# Side-chain variation in a minibinder against THAP4

The surface covered by the binder comprised a short helical stretch near the start of the target chain and several neighbouring loops, which together offered both nonpolar patches and hydrogen-bonding groups. The target was peroxynitrite isomerase THAP4 isoform X1 from Actinopteri, possibly represented here by a single domain. The binder was a 64-residue protein with three helices.

Target sequence: MSCPFNYSADLNPAVLPLDWLLGTWQSDEPGEGSFPSIAPFRYTETLHFSHVGQPVVNFMFNAFHAESKKPLHRECGFIRLQPGTNRVAFIIAQNSGLVEIEEGELTGQQLTLQSTALARTSFAKQPHVQQISRHIQLRADGRLEQTVCMALEGQPLTQHLHITYRRTE

Starting binder sequence: GKTFRQQIREMTIKELRVLIEQIEAYLDSAKKNSNSTKERLERLRDVIRNLKEVLAEKEREAGQ

Predicted complex (target, then binder):
Amino acid sequence: MSCPFNYSADLNPAVLPLDWLLGTWQSDEPGEGSFPSIAPFRYTETLHFSHVGQPVVNFMFNAFHAESKKPLHRECGFIRLQPGTNRVAFIIAQNSGLVEIEEGELTGQQLTLQSTALARTSFAKQPHVQQISRHIQLRADGRLEQTVCMALEGQPLTQHLHITYRRTE
Amino acid sequence: GKTFRQQIREMTIKELRVLIEQIEAYLDSAKKNSNSTKERLERLRDVIRNLKEVLAEKEREAGQ
Repeated sequence: MSCPFNYSADLNPAVLPLDWLLGTWQSDEPGEGSFPSIAPFRYTETLHFSHVGQPVVNFMFNAFHAESKKPLHRECGFIRLQPGTNRVAFIIAQNSGLVEIEEGELTGQQLTLQSTALARTSFAKQPHVQQISRHIQLRADGRLEQTVCMALEGQPLTQHLHITYRRTE
Repeated sequence: GKTFRQQIREMTIKELRVLIEQIEAYLDSAKKNSNSTKERLERLRDVIRNLKEVLAEKEREAGQ
């Protein structure tokens, strides 16, 4: 067996349009990160997308500072696709204590998402994230690309993270 | 467990039509992707064929 993906016979048909995400992806060069009041940084990241046959894709993203190797942002959750539409939803928990729903559209092998609901722990440090947008696409060269934009309290929506990956294996 | 064909039989006509469009768009993209294998492309074509067969069956049933 040389195929690194789950065979489509095991995957729920409702999420077949997302099967190009399944498996493990590793950053191929350090990504760019920025956040108000801190120096820009570089990071590496591993993405995992999996399923168990339910009409849902599970994901887990693990990032590390490129120089110090210290753990950085981590996200996990689920992806749903509304049957009969191109509407997609990410349900996300972040290691910062933020939980969120991002919704948007699937177009071919591209996802464009905006936060529709945000909640955080009662002790979350200010300034609070007010808005998140996310763009994920599979490029013609076979690499995955993710851009995350974020707006803090009193701040405009600006690019927060950008990175490319190759599928491992 | 349910087979792939049993699962797609449970979908509505609208759901099947959209899914076919989505997989056709995926196949078009995959044809242009330098990392796509012949095996992967063949599987996508097989998925499309099965979806269209079930859609046709359901459309005939609905036409009564």

All structures and effects on binding described here were computed by structure prediction, and none was measured in the laboratory.

At the start, the binder's first helix gathered Phe4, Gln7 and Ile8 around target Pro13. Its second helix ran from target Pro83 past Pro17 to Gln109, the following loop reached target Ala140, and Arg40 in its third helix formed a salt bridge with target Asp19. Each candidate was made from, and compared with, the best design so far.

## Ile23Met

Ile23Met, in the second helix, gave a predicted gain in binding and was carried forward. Both side chains rested against target Leu16 and Pro17, while elsewhere binder Arg43 lost contact with target Tyr7. The flexible, unbranched methionine may have fitted the nonpolar patch more comfortably, although the contacts alone did not explain the gain.

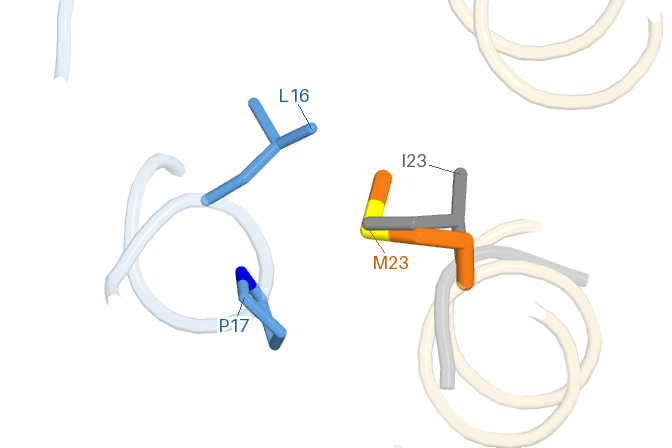
Ile23Met beside target Leu16 and Pro17, with the old side chain in gray, the new one in orange and target residues in blue. These views use one predicted model apiece and draw its polar contacts as dashes; a bond that most other predictions lack is treated as absent in the text.

## Gln22Leu

The adjacent mutation Gln22Leu produced a large predicted gain and was retained. Glutamine had touched target Pro17 and hydrogen-bonded to Asn86 and the Thr85 backbone. Leucine gave up those bonds and lay against Pro17 and Asn86, suggesting that nonpolar packing was worth more here. Binder Ser29 also gained contact with target Gly108 and a hydrogen bond to Gln109, and binder Val47 reached target Tyr7.

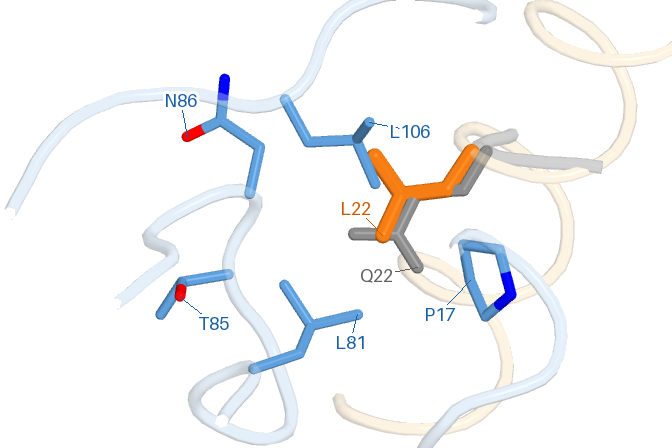
Gln22Leu among target Pro17, Leu81, Thr85, Asn86 and Leu106.

## Arg43Tyr

Arg43Tyr, in the third helix, left predicted binding essentially unchanged and was not adopted. Tyrosine leaned on target Tyr7 as arginine had, so exchanging a positive charge for an aromatic ring brought no evident advantage.

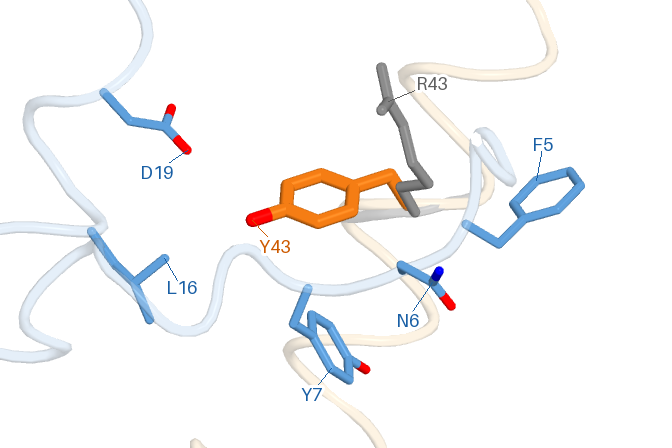
Arg43Tyr near target Phe5, Tyr7, Leu16 and Asp19.

## Gln6Glu, Ser29Ala, Asn35Ala and Val47Ile

Combining Gln6Glu, Ser29Ala, Asn35Ala and Val47Ile made no appreciable predicted difference, and the candidate was set aside. Binder position 6 had no stable contact in either form. Ala29 stayed against target Gly108 and Gln109, but hydrogen bonds to Gln109 from the serine and the binder's Ala30 backbone disappeared. Ala35 only grazed target Ala140 and Gly142, whereas asparagine had packed against the latter, and position 47 shifted from target Tyr7 to Leu16. These changes may have been individually minor or may have cancelled.

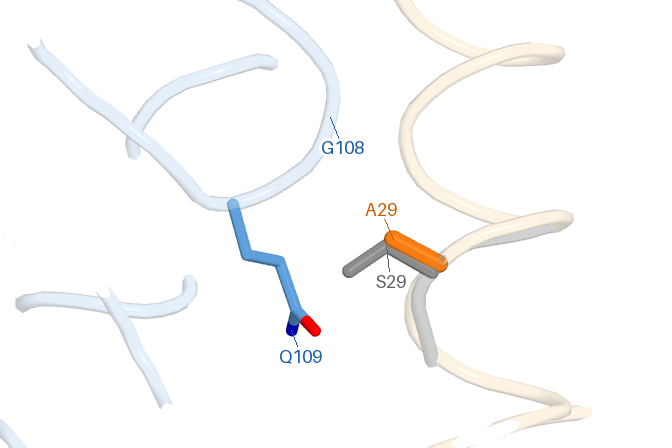
Ser29Ala beside target Gly108 and Gln109.

## Leu22Thr

Leu22Thr was predicted to weaken binding greatly, so leucine stayed. Threonine kept the contact with target Pro17 but no longer reached Asn86. Shorter, more polar and less suited to a helix, it probably filled this site poorly.

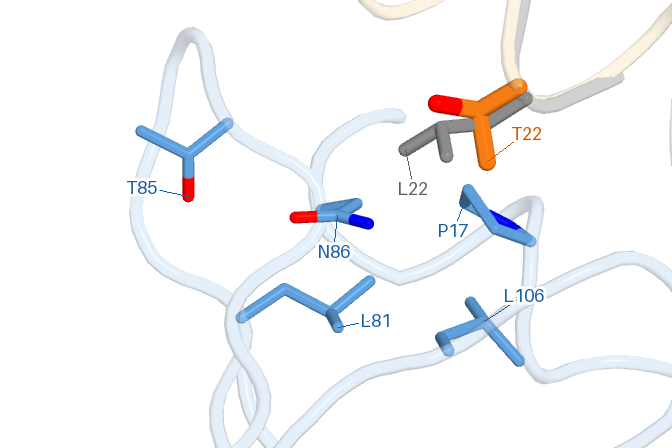
Leu22Thr with target Pro17, Leu81, Thr85, Asn86 and Leu106.

## Met11Phe, Ala25Leu, Asn35Ala and Arg43Tyr

Together, Met11Phe, Ala25Leu, Asn35Ala and Arg43Tyr yielded a predicted gain, and all four entered the best design so far. In the binder's first loop, Met11 had made no lasting contact, whereas phenylalanine settled onto target Pro13 and Ala14.

The other new residues merely brushed the target: Leu25 at Thr107 and Gly108, Ala35 at Gly142, and Tyr43 at Leu16 and Asp19. Binder positions 43 and 47 both lost contact with target Tyr7. The added aromatic packing was a plausible source of the gain, but no candidate tested Met11Phe alone.

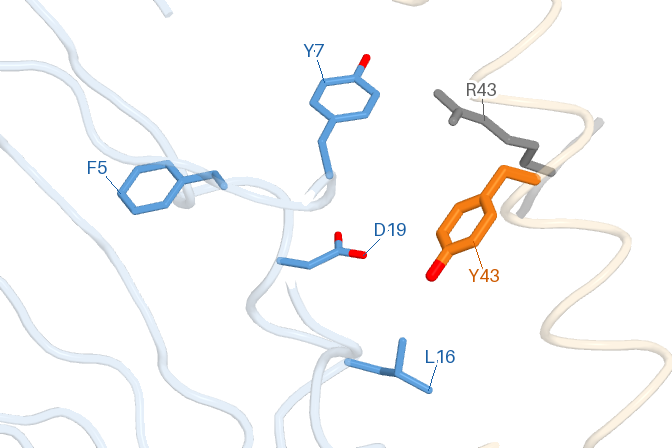
Arg43Tyr with target Phe5, Tyr7, Leu16 and Asp19.

## Gln7Asn, Tyr26Asn, Ala30Ile and Asn33Arg

The candidate carrying Gln7Asn, Tyr26Asn, Ala30Ile and Asn33Arg showed a large predicted loss and was discarded. Tyr26, in the second helix, had contacted target Pro17, Asp19, Trp20 and Gln109, hydrogen-bonding to Asp19 and the Trp20 backbone. Asparagine offered only a hydrogen bond to the Pro17 backbone.

Asn7 still met target Pro13, Ile30 replaced a backbone hydrogen bond to target Gln109 with packing, and Arg33 bonded to Gln109 instead of target Gly142. Binder Ser29 lost its packing, and Ser34 lost its backbone-to-backbone bond with target Ala140. Removing the tyrosine ring probably contributed, though its share could not be separated.

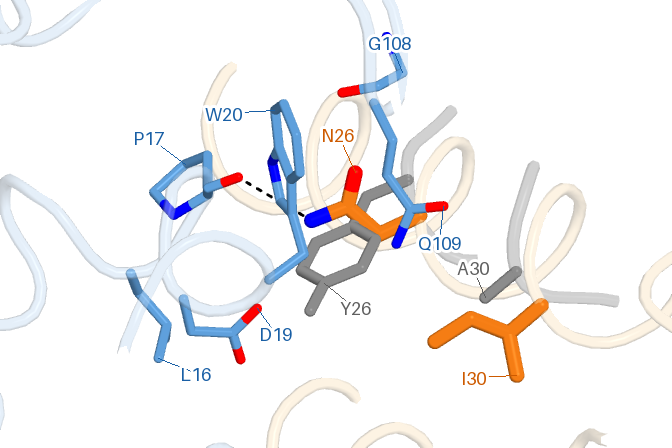
Tyr26Asn and Ala30Ile near target Pro17, Asp19, Trp20 and Gln109.

## Glu15Tyr

Glu15Tyr was predicted to weaken binding sharply and was not kept. Glutamate, early in the second helix, had lain against target Pro83 and Gly84. The candidate could not be placed reliably on the target, so its contacts were unknown. A bulky ring may have been hard to accommodate beside this loop.

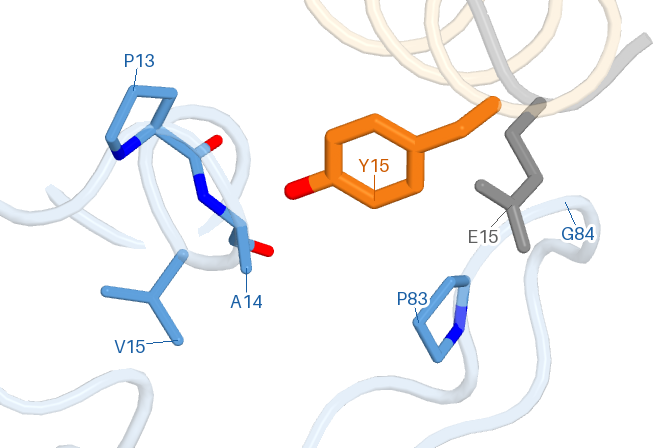
Glu15Tyr laid onto the earlier design's pose, near target Pro13, Ala14, Pro83 and Gly84.

## Val18Leu, Tyr26Asp, Asn33Trp and Ser34Arg

With Val18Leu, Tyr26Asp, Asn33Trp and Ser34Arg came a large predicted loss, and none was retained. No dependable binding arrangement emerged. Previously, Val18 had covered target Gly84 and Thr85, while Asn33 and Ser34 had bonded to the target backbone at Gly142 and Ala140. Aspartate at position 26 would remove the ring and bring a negative charge near target Asp19, but that was only one possible cause.

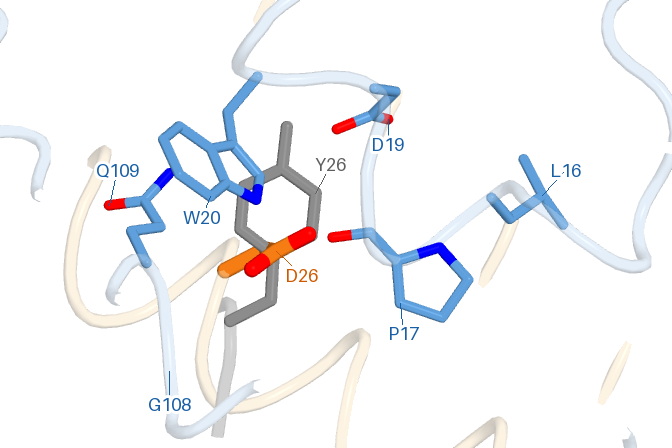
Tyr26Asp with target Pro17, Asp19, Trp20 and Gln109.

## Phe4Tyr, Val18Ile, Ser29Asp and Lys32Thr

Phe4Tyr, Val18Ile, Ser29Asp and Lys32Thr were jointly predicted to weaken binding and were dropped. Tyr4 kept target Pro13 but lost Leu16, Ile18 preserved valine's contacts, and position 32 remained at the fringe of target Ala140. Asp29 hydrogen-bonded to the backbone of target Gln109, while binder Ala30 lost its bond to that residue. New contacts from binder Asn33 to target Arg139 and Ala140 apparently did not compensate, and no single mutation could be blamed.

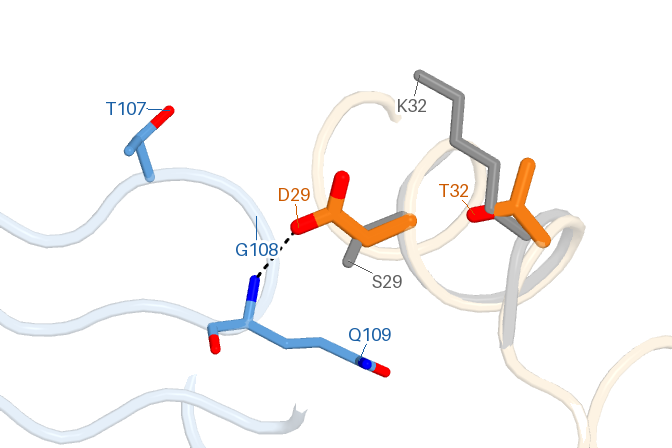
Ser29Asp and Lys32Thr beside target Thr107, Gly108 and Gln109.

## Tyr43Arg

The reversion Tyr43Arg was predicted to be about neutral, and tyrosine remained. Its glancing contacts with target Leu16 and Asp19 gave way to an equally marginal one with target Phe5. The earlier four-mutation gain therefore probably arose among binder positions 11, 25 and 35.

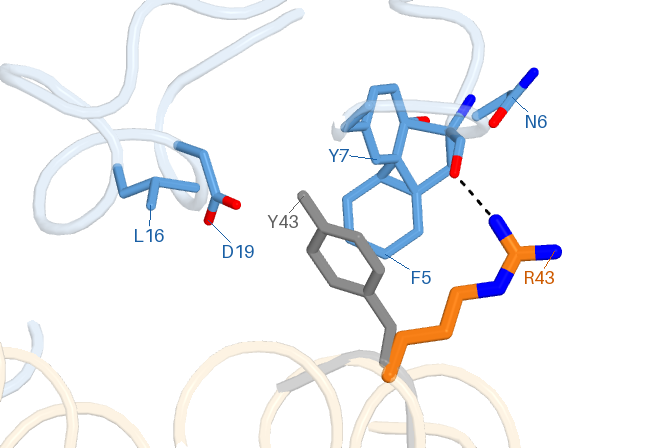
Tyr43Arg near target Phe5, Tyr7, Leu16 and Asp19.

## Asn33Tyr

Asn33Tyr, in the binder's second loop, caused a predicted loss and was rejected. Asparagine had touched target Leu138 and hydrogen-bonded to the Gly142 backbone. Tyrosine spread across target Leu138, Ala140 and Gly142 without that bond, suggesting that a well-placed polar group mattered more here than broader coverage.

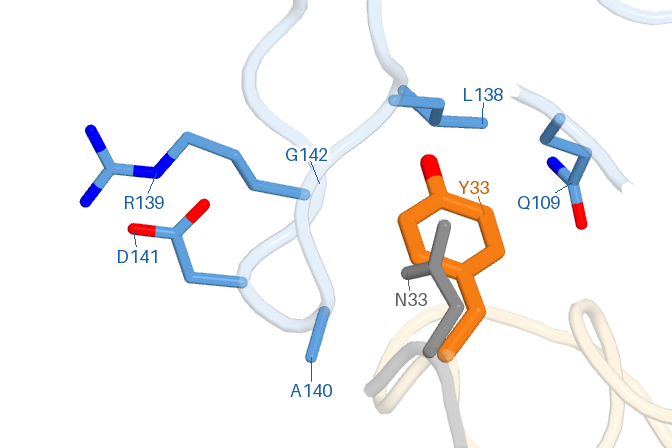
Asn33Tyr beside target Gln109 and the stretch from Leu138 to Gly142.

## Phe4Pro, Gln7Tyr, Phe11Leu and Tyr26Trp

Introducing Phe4Pro, Gln7Tyr, Phe11Leu and Tyr26Trp led to a large predicted loss, leaving the best design so far unchanged. The candidate's position on the target was too uncertain to assign contacts. The first three mutations altered residues that had surrounded target Pro13, and proline may also have disturbed the first helix. The fourth removed the hydroxyl beside target Asp19.

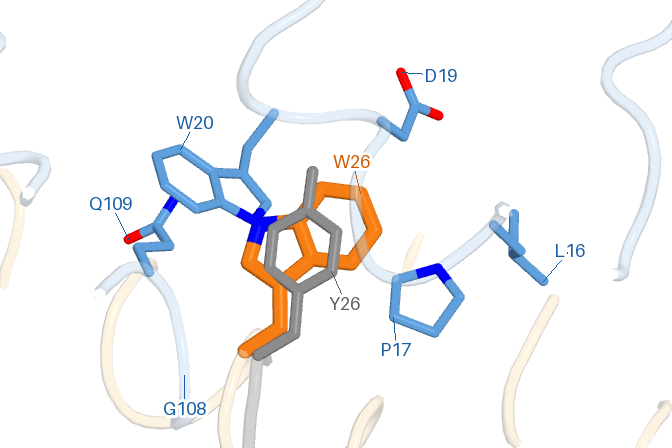
Tyr26Trp near target Pro17, Asp19, Trp20 and Gln109.

## Tyr26Arg

Tyr26Arg was predicted to weaken binding and was not adopted. Arginine formed a salt bridge with target Asp19, lay against Trp20 and hydrogen-bonded to Gln109. However, tyrosine's contact with target Pro17 and its bond to the Trp20 backbone were gone, and binder Ser29 and Ala30 lost their bonds to Gln109. Complementary charge seemed insufficient to replace the fit of the ring.

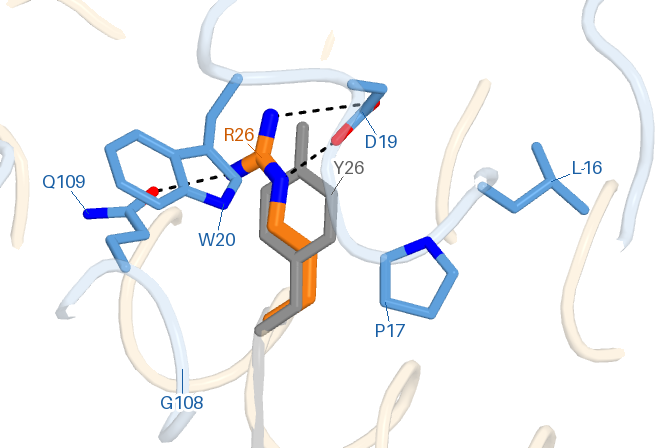
Tyr26Arg among target Pro17, Asp19, Trp20 and Gln109.

## Ile8Arg

For Ile8Arg the predicted loss was large, and isoleucine was kept. It had rested on target Pro13, whereas the arginine candidate had no trustworthy placement. A long, charged side chain plausibly disrupted the largely nonpolar cluster around that proline.

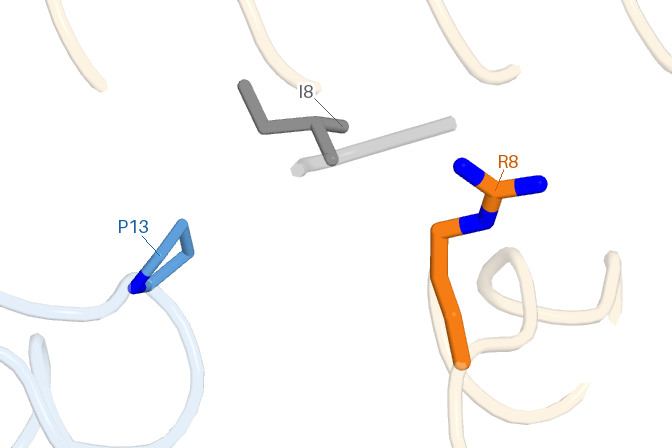
Ile8Arg superimposed on the earlier design's pose beside target Pro13.

## Gln7Leu, Phe11Ile, Glu15Asp and Leu22Glu

Gln7Leu, Phe11Ile, Glu15Asp and Leu22Glu together were predicted to weaken binding severely and were discarded. Leu7, Asp15 and Glu22 kept their predecessors' partners, but Ile11 lost target Ala14 and scarcely reached Pro13. Binder Asn33 gained a bond to the backbone of target Arg139. Reduced packing at position 11 and the cost of holding a charge against target Pro17 were both possible explanations.

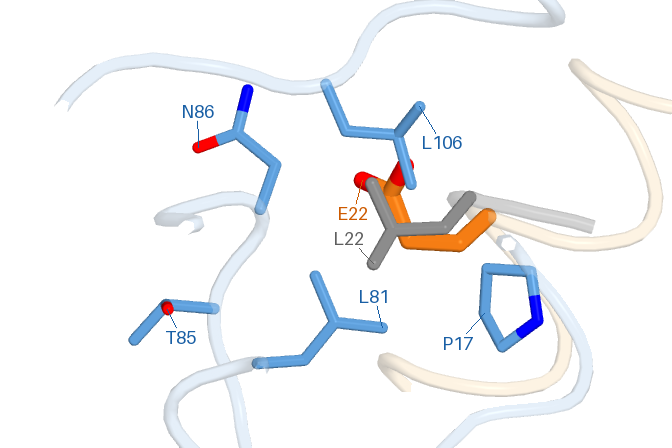
Leu22Glu among target Pro17, Leu81, Thr85, Asn86 and Leu106.

## Ser29Ala

Ser29Ala alone left predicted binding about level, and serine stayed. Alanine preserved the packing against target Gly108 and Gln109, although hydrogen bonds to Gln109 from binder positions 29 and 30 were lost. Those bonds thus appeared dispensable, and their disappearance was unlikely by itself to explain the losses in other candidates.

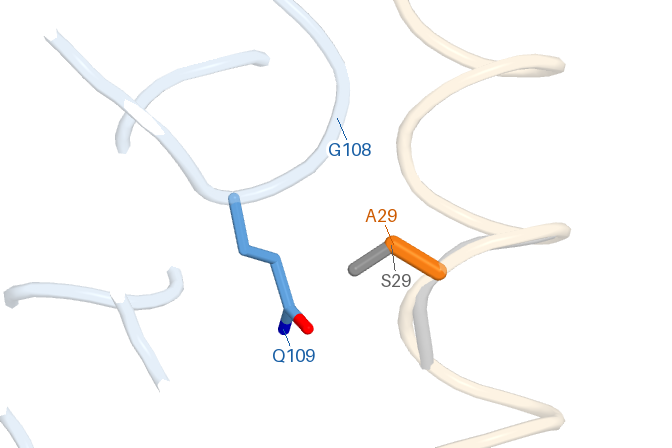
Ser29Ala with target Gly108 and Gln109.

## Tyr26Trp

On its own, Tyr26Trp brought a large predicted loss and was rejected. Tryptophan still met target Asp19, Trp20 and Gln109, but lacked tyrosine's hydrogen bonds and its Pro17 contact. Binder Ala30 also lost its bond to Gln109, while binder Phe4 gained target Phe5, and Asn33 gained target Arg139 and Ala140. The site appeared to favor tyrosine's particular shape and hydroxyl over aromatic bulk.

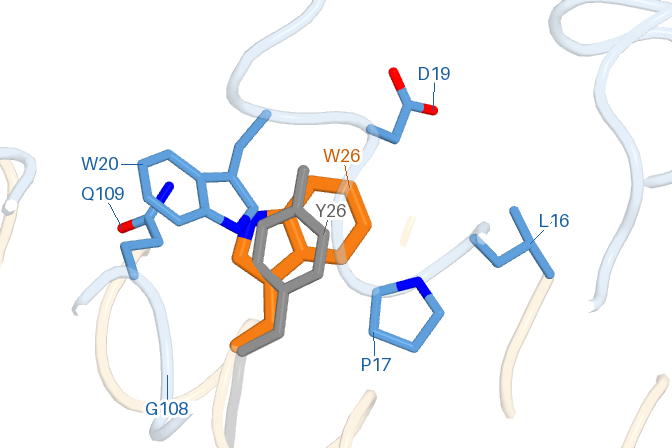
Tyr26Trp beside target Leu16, Pro17, Asp19, Trp20 and Gln109.

## The resulting design

The best design overall carried Met11Phe, Gln22Leu, Ile23Met, Ala25Leu, Asn35Ala and Arg43Tyr, which together gave a large predicted gain over the start and a confidently modelled interface.

Final binder sequence: GKTFRQQIREFTIKELRVLIELMELYLDSAKKNSASTKERLEYLRDVIRNLKEVLAEKEREAGQ

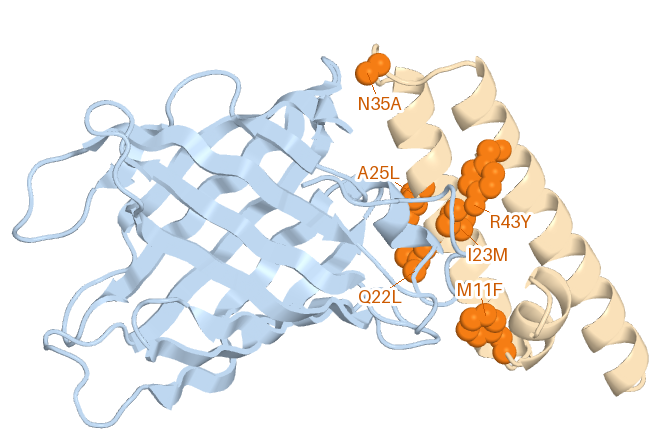
The final complex, with the target in pale blue, the binder in pale orange and side chains that differ from the start as orange spheres.

## What the predictions favored

The predictions favored nonpolar coverage of the target from Pro13 to Pro17. At binder position 22, leucine was strongly preferred to glutamine or threonine, and at position 23 methionine was preferred to isoleucine. Binder Phe4, Ile8 and Phe11 enclosed target Pro13, although only position 8 was tested alone.

Polar contacts appeared valuable at particular sites. Binder position 26 favored tyrosine, which combined packing with hydrogen bonds to target Asp19 and Trp20, and position 33 favored asparagine bonded to the backbone of target Gly142. By contrast, serine or alanine served at binder position 29, and arginine or tyrosine at 43.

The mutations to avoid, according to the predictions, were those that put arginine at binder position 8, tyrosine at 15 or 33, a polar residue at 22, or any of the tested replacements for Tyr26.